Engineer: The target is the natural killer cell antigen CD94 from Cryptodira: CPENWFPHGEKCYHFSTETRSWLESQKACCSSGSRLLLIENKEELVEQDFISPLAHSHWIGLSRDRTDKPWMWGNGTAFSTDHSLTGLQKGYMDGDCAFIIGGDLTSGPCNDAKRYICEQLVL

The starting design is a 94-residue minibinder: SREEEILERAEKIADEIMKRHRDLFIRVIRELGNEEDVDELTEAVKKEAGLSDKEAEDLRRFLKNMIPPGMPVERQLGLYRMFILMLLINPFEQ

In silico complex, binder last:
């Protein structure tokens, strides 16, 4: 893993110290050969000792084009009411970009400046 | 800005903690997360950084479990510093 990226399994995770809009966060992750965090299942968060404790208002790789469009992960997978993520989603998601706060998943305006989490595969 | 001031203060605190307790951090790494050393270090950091009970417990688990095999000590210390820094820059002051 790059210096100061947290290793877990086949991935490396970076927590930004700066804030950016959702789109600029995505670009920042891409520029380092990574992507905004994808959460495939609840077990992924439990197995690490750093994501849930450290994710306090961080952009992740989940967004929608408009309020009436499905939520999509950065890998093209649709976010459903997937039971594997039950308990992470908090309340009504009324913004178009998703972030983690207090270990819970929610949404806000994509232009808000927030810290963000990148992930990449270990090579 | 306020965010820059928070980050700058947090970095100073994290750096001082890493410097003051360097030998204990290294012993935690060498002893593969020995519980007595981890507990001692966690309590010191909790007091010096003003961590909540939850944050201290999160730190304790991280110190004990984040010891990747074969990682150079200086890179490992960098991960511990980064974790402490991220705890300190919590945007929700309660």
């Amino acid at each position: 893993c790059p210096e100061n990226w947290f290793p877990h399994g086949e991935k490396c995770y970076h927590f930004s110290t700066e804030t950016r809009s959702w789109l600029e966060s995505q670009k920042a992750c891409c520029s380092s050969g990574s992507r905004l965090l994808l959460i495939e299942n609840k077990e992924e968060l439990v197995e690490q000792d750093f994501i849930s404790p450290l994710a306090h208002s961080h952009w992740i790789g989940l967004s929608r084009d408009r309020t009436d469009k499905p939520w999509m992960w950065g890998n093209g997978t649709a976010f459903s009411t997937d039971h594997s993520l039950t308990g992470l989603q908090k309340g009504y998601m009324d913004g178009d970009c998703a972030f983690i706060i207090g270990g819970d998943l929610t949404s806000g305006p994509c232009n808000d400046a927030k810290r963000y989490i990148c992930e990449q595969l270990v090579l | 800005s306020r965010e820059e001031e928070i980050l700058e203060r947090a970095e100073k605190i994290a750096d001082e903690i890493m410097k003051r307790h360097r030998d204990l951090f290294i012993r935690v790494i060498r002893e593969l997360g020995n519980e007595e050393d981890v507990d001692e270090l966690t309590e010191a950091v909790k007091k010096e950084a003003g961590l909540s009970d939850k944050e201290a417990e999160d730190l304790r688990r991280f110190l004990k479990n984040m010891i990747p095999p074969g990682m150079p000590v200086e890179r490992q210390l960098g991960l511990y510093r980064m974790f402490i820094l991220m705890l300190l820059i919590n945007p929700f002051e309660q």

Where does it sit?

Analyst: Its third and fourth helices and the loop between them cover a hydrophobic patch of target residues Phe6, Pro7, Phe15, Phe50, Pro53 and Leu54. The target's Thr19, Asp49, His56 and Arg115 offer polar partners. All structures and binding effects here come from computation, not measurement.

Engineer: Take that design as the template, meaning the best so far. What about the binder substitutions Arg61 to Lys and Arg75 to Met?

Analyst: They are predicted to be strongly deleterious. Arg75 hydrogen-bonds to the backbone of target Cys1, which methionine's side chain cannot do. That probably matters more than losing Arg61's faint contact with target Asp49.

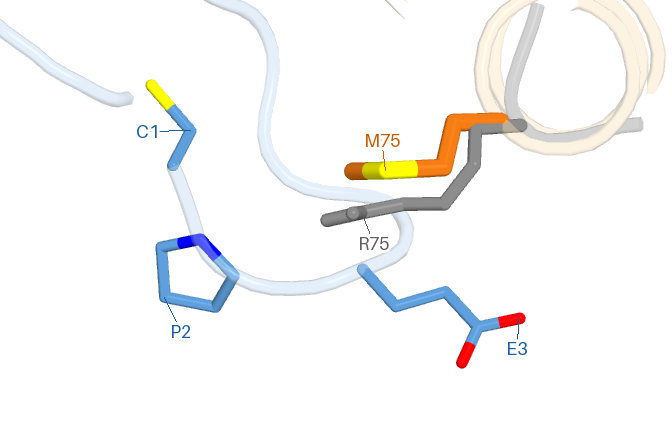
Arg75 to Met beside target Cys1, Pro2 and Glu3, with the old side chain gray, the new one orange and target residues blue. These views use one predicted model apiece and draw its polar contacts as dashes; a bond that most other predictions lack is treated as absent in the text.

Engineer: Phe83 to His with Leu87 to Ile?

Analyst: This mutant is predicted to be severely deleterious, and it cannot be placed reliably. Phe83 lies against target Phe6, Phe50, Pro53 and Leu54, and Leu87 also meets that leucine. Polar histidine plausibly suits such oily surroundings poorly.

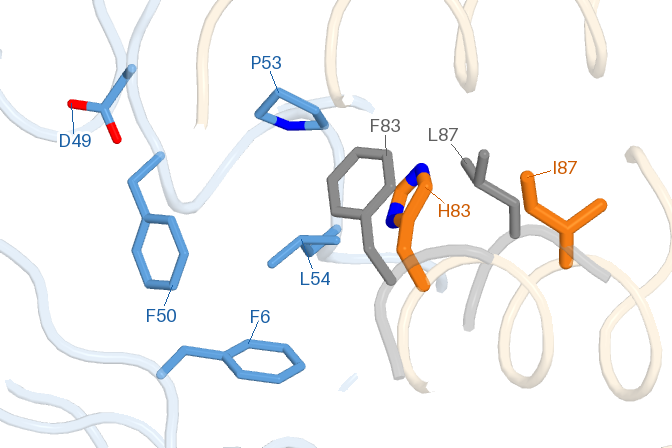
Phe83 to His and Leu87 to Ile near target Phe6, Phe50 and Leu54.

Engineer: Ile67 to Gln with Met86 to Gln?

Analyst: The pair is predicted to be beneficial, and both enter the template. Gln86 keeps methionine's packing against target Phe15 and Leu54, while its amide adds hydrogen bonds to the target's Phe15 backbone and Arg115. Position 67 has no lasting contact either way, though it may contribute.

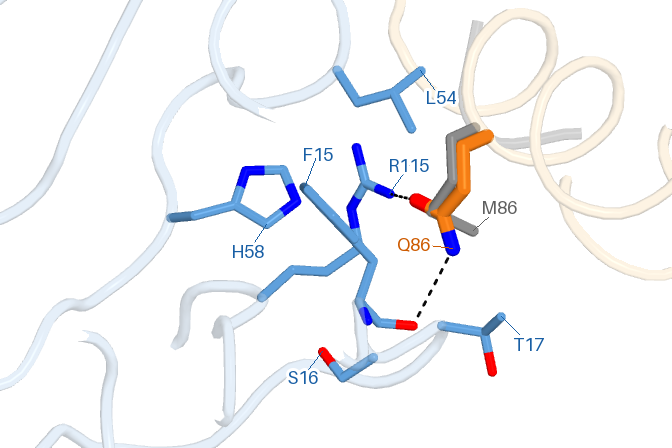
Met86 to Gln among target Phe15, Leu54 and Arg115.

Engineer: Phe62 to Asp with Asn65 to Arg?

Analyst: The prediction is strongly deleterious, with no dependable binding arrangement. In the template, Phe62 rests on target Phe6 and Phe50, and Asn65 hydrogen-bonds to target Asp49. Burying a charge against those rings is probably costly, and arginine may not fit where asparagine does.

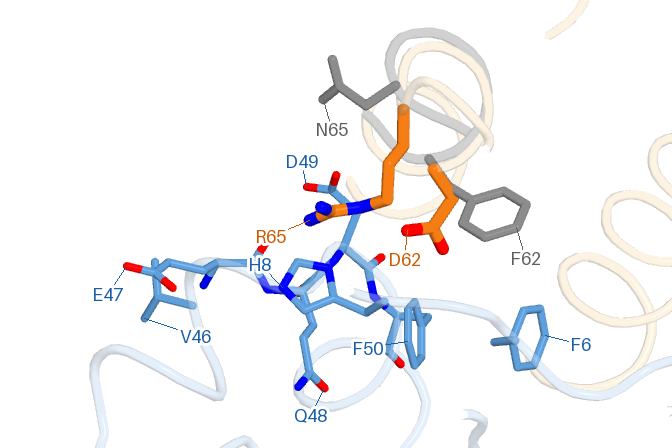
Phe62 to Asp and Asn65 to Arg, overlaid on the template's pose near target Phe6, Asp49 and Phe50.

Engineer: Asp58 to Leu with Asn90 to Gln?

Analyst: Together they are predicted to be highly deleterious. Leu58 still meets target Pro53, although Phe83 no longer does. Gln90 keeps asparagine's contacts with the target's Leu54 backbone and His56 but loses the hydrogen bond to target Arg115, perhaps because its amide reaches too far.

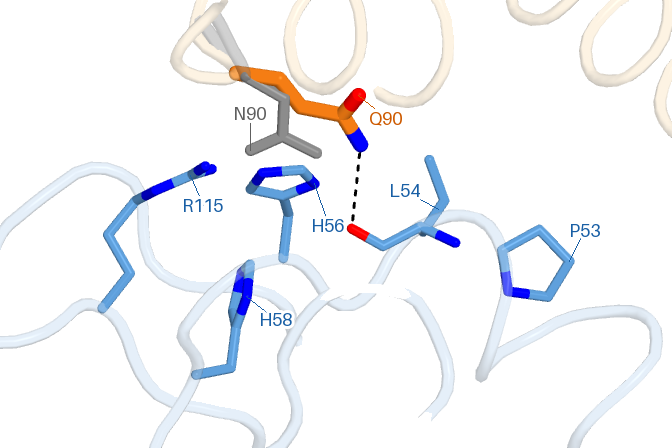
Asn90 to Gln beside target Leu54, His56 and Arg115.

Engineer: Asp15 to Asn with Gln86 to Ile?

Analyst: That is predicted to be neutral, so the template stays. Binder position 15 makes no steady contact in either form. Ile86 gives up glutamine's hydrogen bonds but still covers target Phe15 and Leu54, suggesting those bonds are dispensable when the packing is suitable.

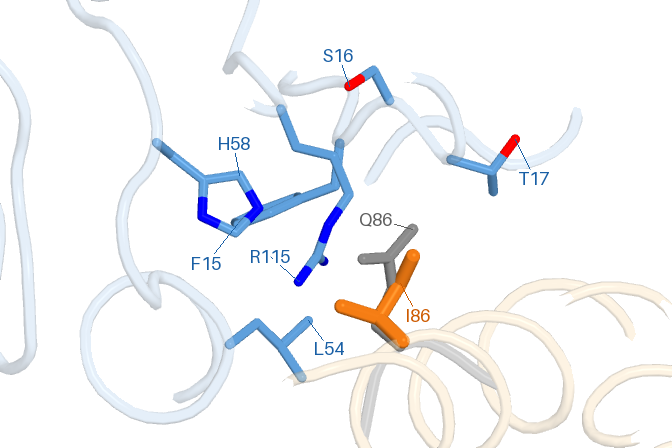
Gln86 to Ile among target Phe15, Leu54 and Arg115.

Engineer: Asp58 to Ile with Met82 to Phe?

Analyst: A deleterious effect is predicted. Ile58 stays on target Pro53, and Phe82 extends methionine's contacts from target Asn4 and Phe6 to His14, Phe15 and Thr17. Yet binder Phe62, Phe83 and Gln86 lose their links to target Phe50, Pro53 and Arg115, respectively. The added bulk may displace them.

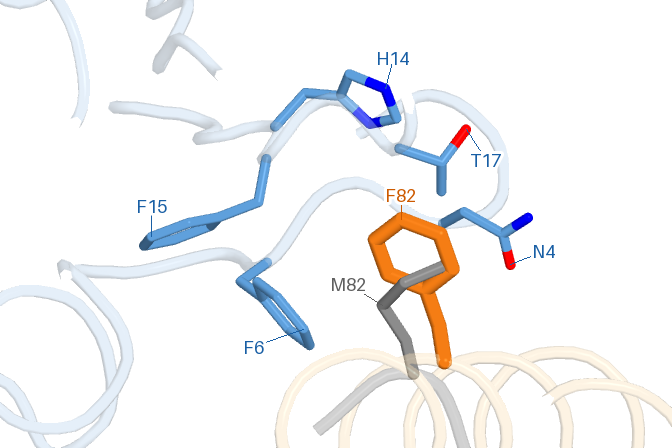
Met82 to Phe near target Asn4, Phe6, His14 and Phe15.

Engineer: Glu3 to Ala with Phe83 to Leu?

Analyst: This mutant is predicted to be strongly deleterious. Ala3 loses glutamate's hydrogen bonds to target Thr19. Leu83 retains target Pro53 and Leu54 but no longer reaches Phe6 or Phe50, so it may be too small to span the patch.

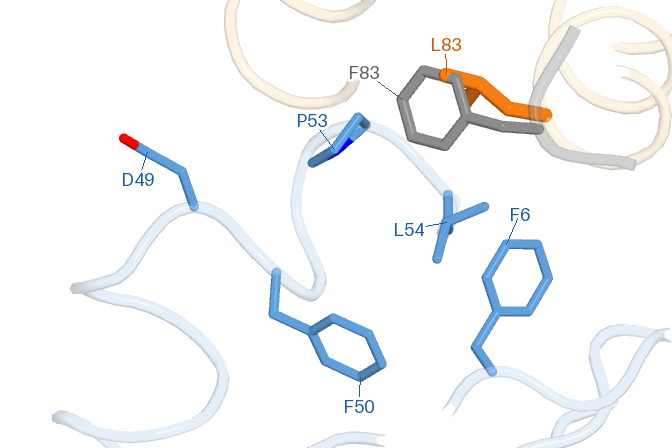
Phe83 to Leu among target Phe6, Phe50, Pro53 and Leu54.

Engineer: Met82 to Gln with Phe83 to Tyr?

Analyst: These are predicted to be neutral, and neither is kept. Gln82 lies against target Asn4 and Phe6 as methionine does. Tyr83 holds target Phe6, Phe50 and Leu54, trading Pro53 for a hydrogen bond to the target's Asp49 backbone. Keeping the six-membered ring probably preserves the fit.

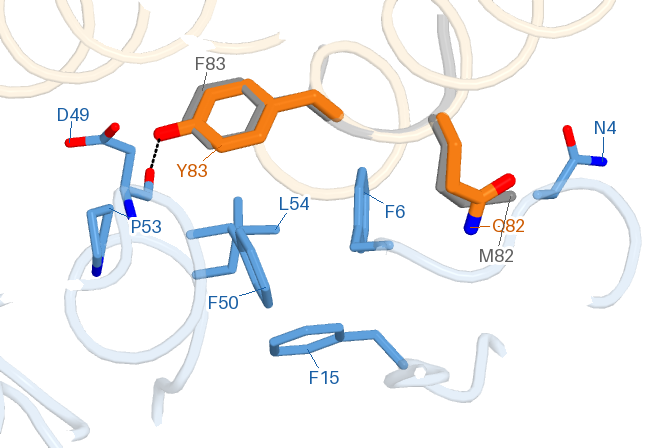
Met82 to Gln and Phe83 to Tyr near target Asn4, Phe6, Asp49 and Phe50.

Engineer: Glu3 to Asn with Gln86 to Asp?

Analyst: The predicted effect is severely deleterious, and the binder's placement becomes uncertain. The template's Glu3 bonds to target Thr19, while Gln86 lies on target Phe15 and Leu54. Short, charged aspartate may be unwelcome against that hydrophobic pair, even with target Arg115 nearby.

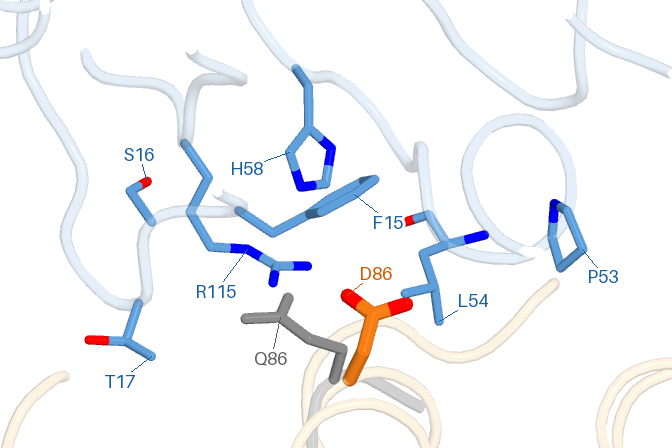
Gln86 to Asp, overlaid on the template's pose near target Phe15, Leu54 and Arg115.

Engineer: Pro68 to Ser with Asn90 to Glu?

Analyst: They are predicted to be highly deleterious. Ser68 only grazes target Pro7, where proline sits snugly. Glu90 stays against target His56 and forms a salt bridge with Arg115, but loses the bond to the target's Leu54 backbone. Unlike an amide, a carboxylate cannot donate a hydrogen bond, which may matter here.

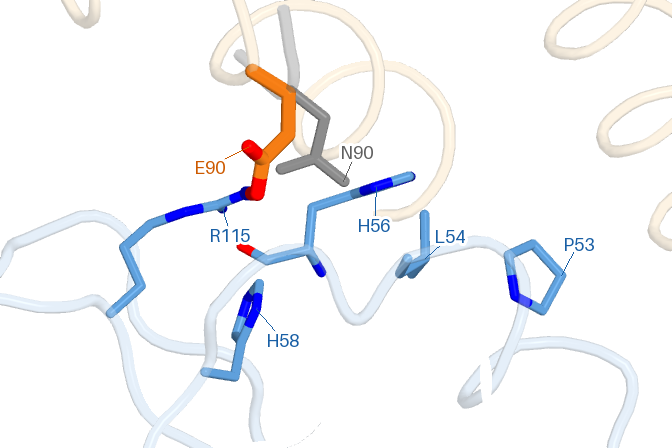
Asn90 to Glu beside target Leu54, His56 and Arg115.

Engineer: Asp58 to Leu with Asn65 to His?

Analyst: This combination is predicted to be deleterious. Leu58 reaches beyond target Pro53 to Phe50 and Leu54, but His65 loses asparagine's bond to target Asp49, and binder Gln86 and Asn90 also shed hydrogen bonds. Extra hydrophobic contact apparently fails to compensate.

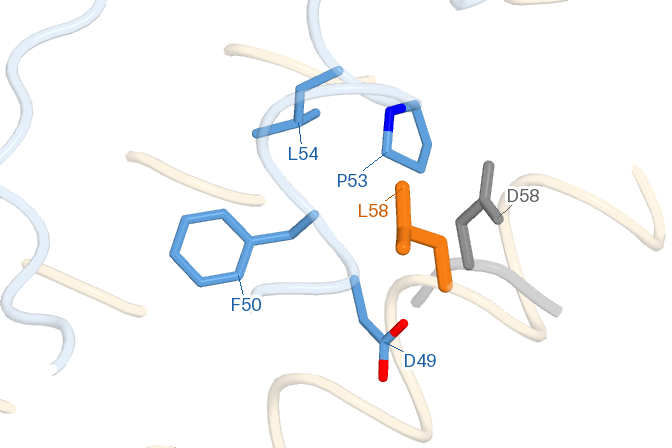
Asp58 to Leu near target Phe50, Pro53 and Leu54.

Engineer: Asn65 to Ile with Leu79 to Met?

Analyst: A strongly deleterious result is predicted. Ile65 touches target Asp49 without asparagine's hydrogen bond, and Met79 keeps target Phe6 and Pro7 but lets go of Asn4. Either loss could be responsible.

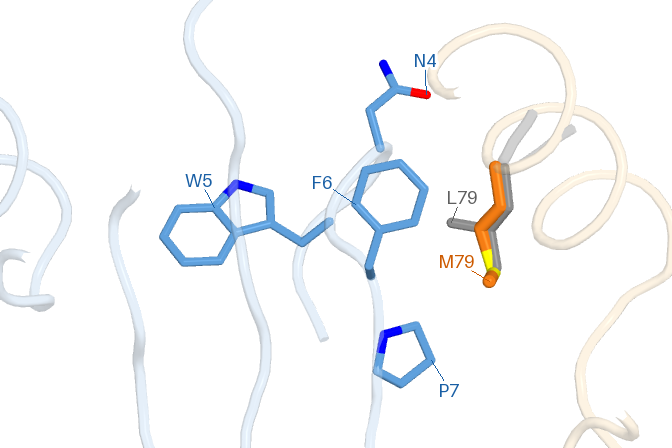
Leu79 to Met near target Asn4, Phe6 and Pro7.

Engineer: Glu3 to Asp with Gly78 to Leu?

Analyst: The mutant is predicted to be deleterious. The shorter Asp3 no longer reaches target Thr19. Gly78 only brushes target Asn4, whereas Leu78 leans on the target's own Glu3, possibly explaining why binder Leu79 loses contact with that asparagine.

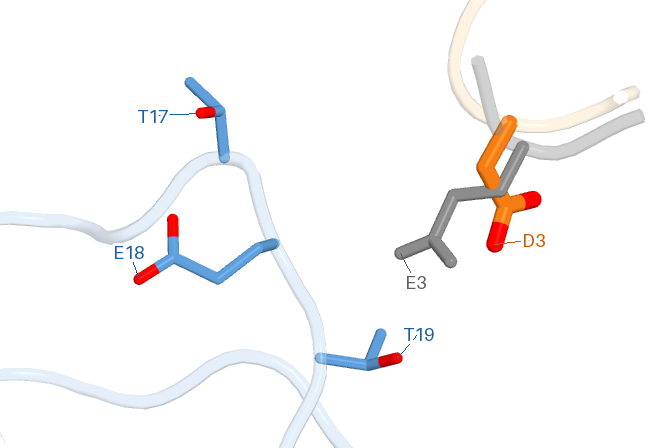
Binder Glu3 to Asp beside target Thr17, Glu18 and Thr19.

Engineer: Asp39 to Asn with Pro91 to Ala?

Analyst: These are predicted to be beneficial, and both join the template. Neither new residue holds a target contact, and of the old ones only Pro91 skims target His56. However, binder Glu93 gains a salt bridge with target Arg115. Removing proline may let the helix end settle, but direct contacts do not explain the gain.

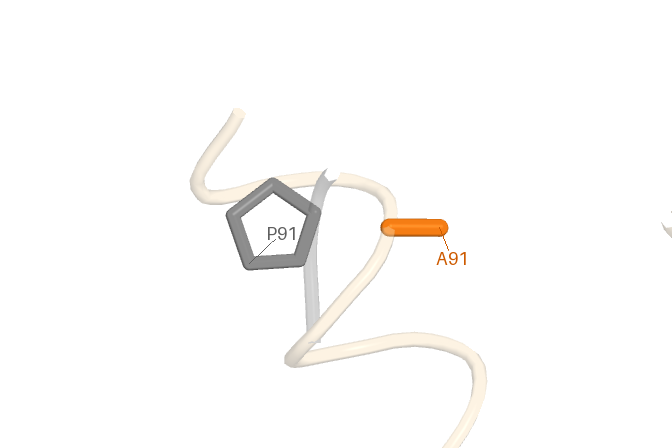
Pro91 to Ala, with no target residue close enough to draw.

Engineer: Met71 to Gln with Glu93 to Phe?

Analyst: The prediction is deleterious. Gln71 loses a glancing contact with target Pro7, and Phe93 gives up the salt bridge to target Arg115 without finding another partner.

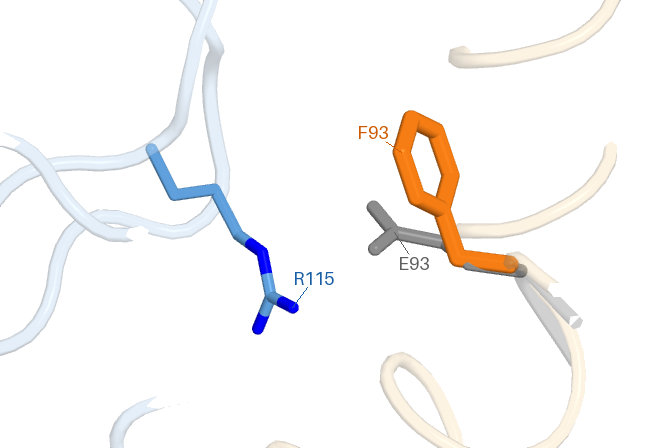
Glu93 to Phe near target Arg115.

Engineer: Glu3 to Ile with Glu93 to Gln?

Analyst: This is predicted to be neutral, leaving the template unchanged. Gln93 replaces the salt bridge to target Arg115 with a hydrogen bond, which seems sufficient. Ile3 hardly reaches target Thr19, so glutamate's hydrogen bonds there appear not to be essential.

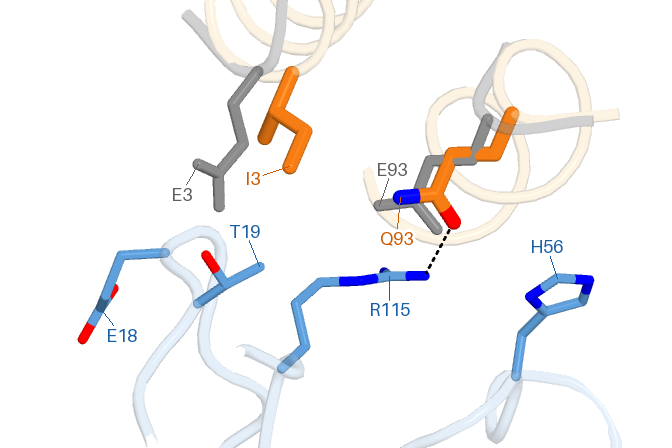
Glu3 to Ile and Glu93 to Gln with target Thr19, His56 and Arg115.

Engineer: Which design is best overall?

Analyst: The one carrying Asp39 to Asn, Ile67 to Gln, Met86 to Gln and Pro91 to Ala, together predicted to be strongly beneficial relative to the start: SREEEILERAEKIADEIMKRHRDLFIRVIRELGNEEDVNELTEAVKKEAGLSDKEAEDLRRFLKNMQPPGMPVERQLGLYRMFILQLLINAFEQ

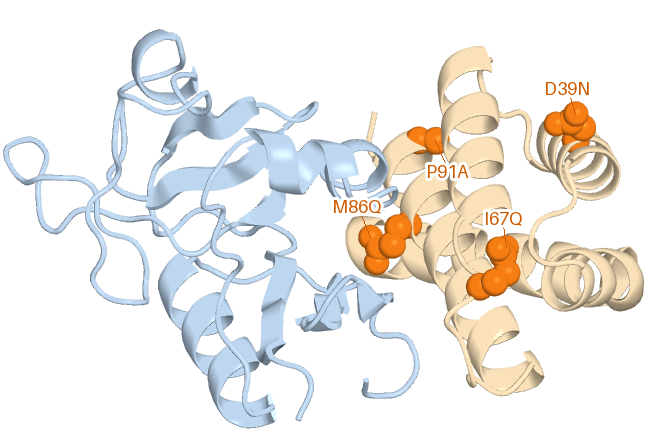
The final complex, with the target pale blue, the binder pale orange and side chains that differ from the start as orange spheres.

Engineer: What does this target want from a binder?

Analyst: Because the substitutions come in pairs, individual preferences are inferences. The predictions favor a hydrophobic center, with binder Phe62 and either phenylalanine or tyrosine at 83 against target Phe6 and Phe50, supported by binder Met66, Pro68, Leu79 and Leu87. At 86, glutamine or isoleucine suits target Phe15 and Leu54, while position 82 accepts flexible methionine or glutamine.

Around that center, they favor well-matched polar groups: Asn65 for target Asp49, Arg75 for the target's Cys1 backbone, Asn90 for its Leu54 backbone and Arg115, and glutamate or glutamine at 93 for the same arginine, possibly helped by alanine at 91. They disfavor mutants with aspartate at 62 or 86, histidine or leucine at 83, a longer side chain at 90, or extra bulk that gains packing at the expense of existing contacts.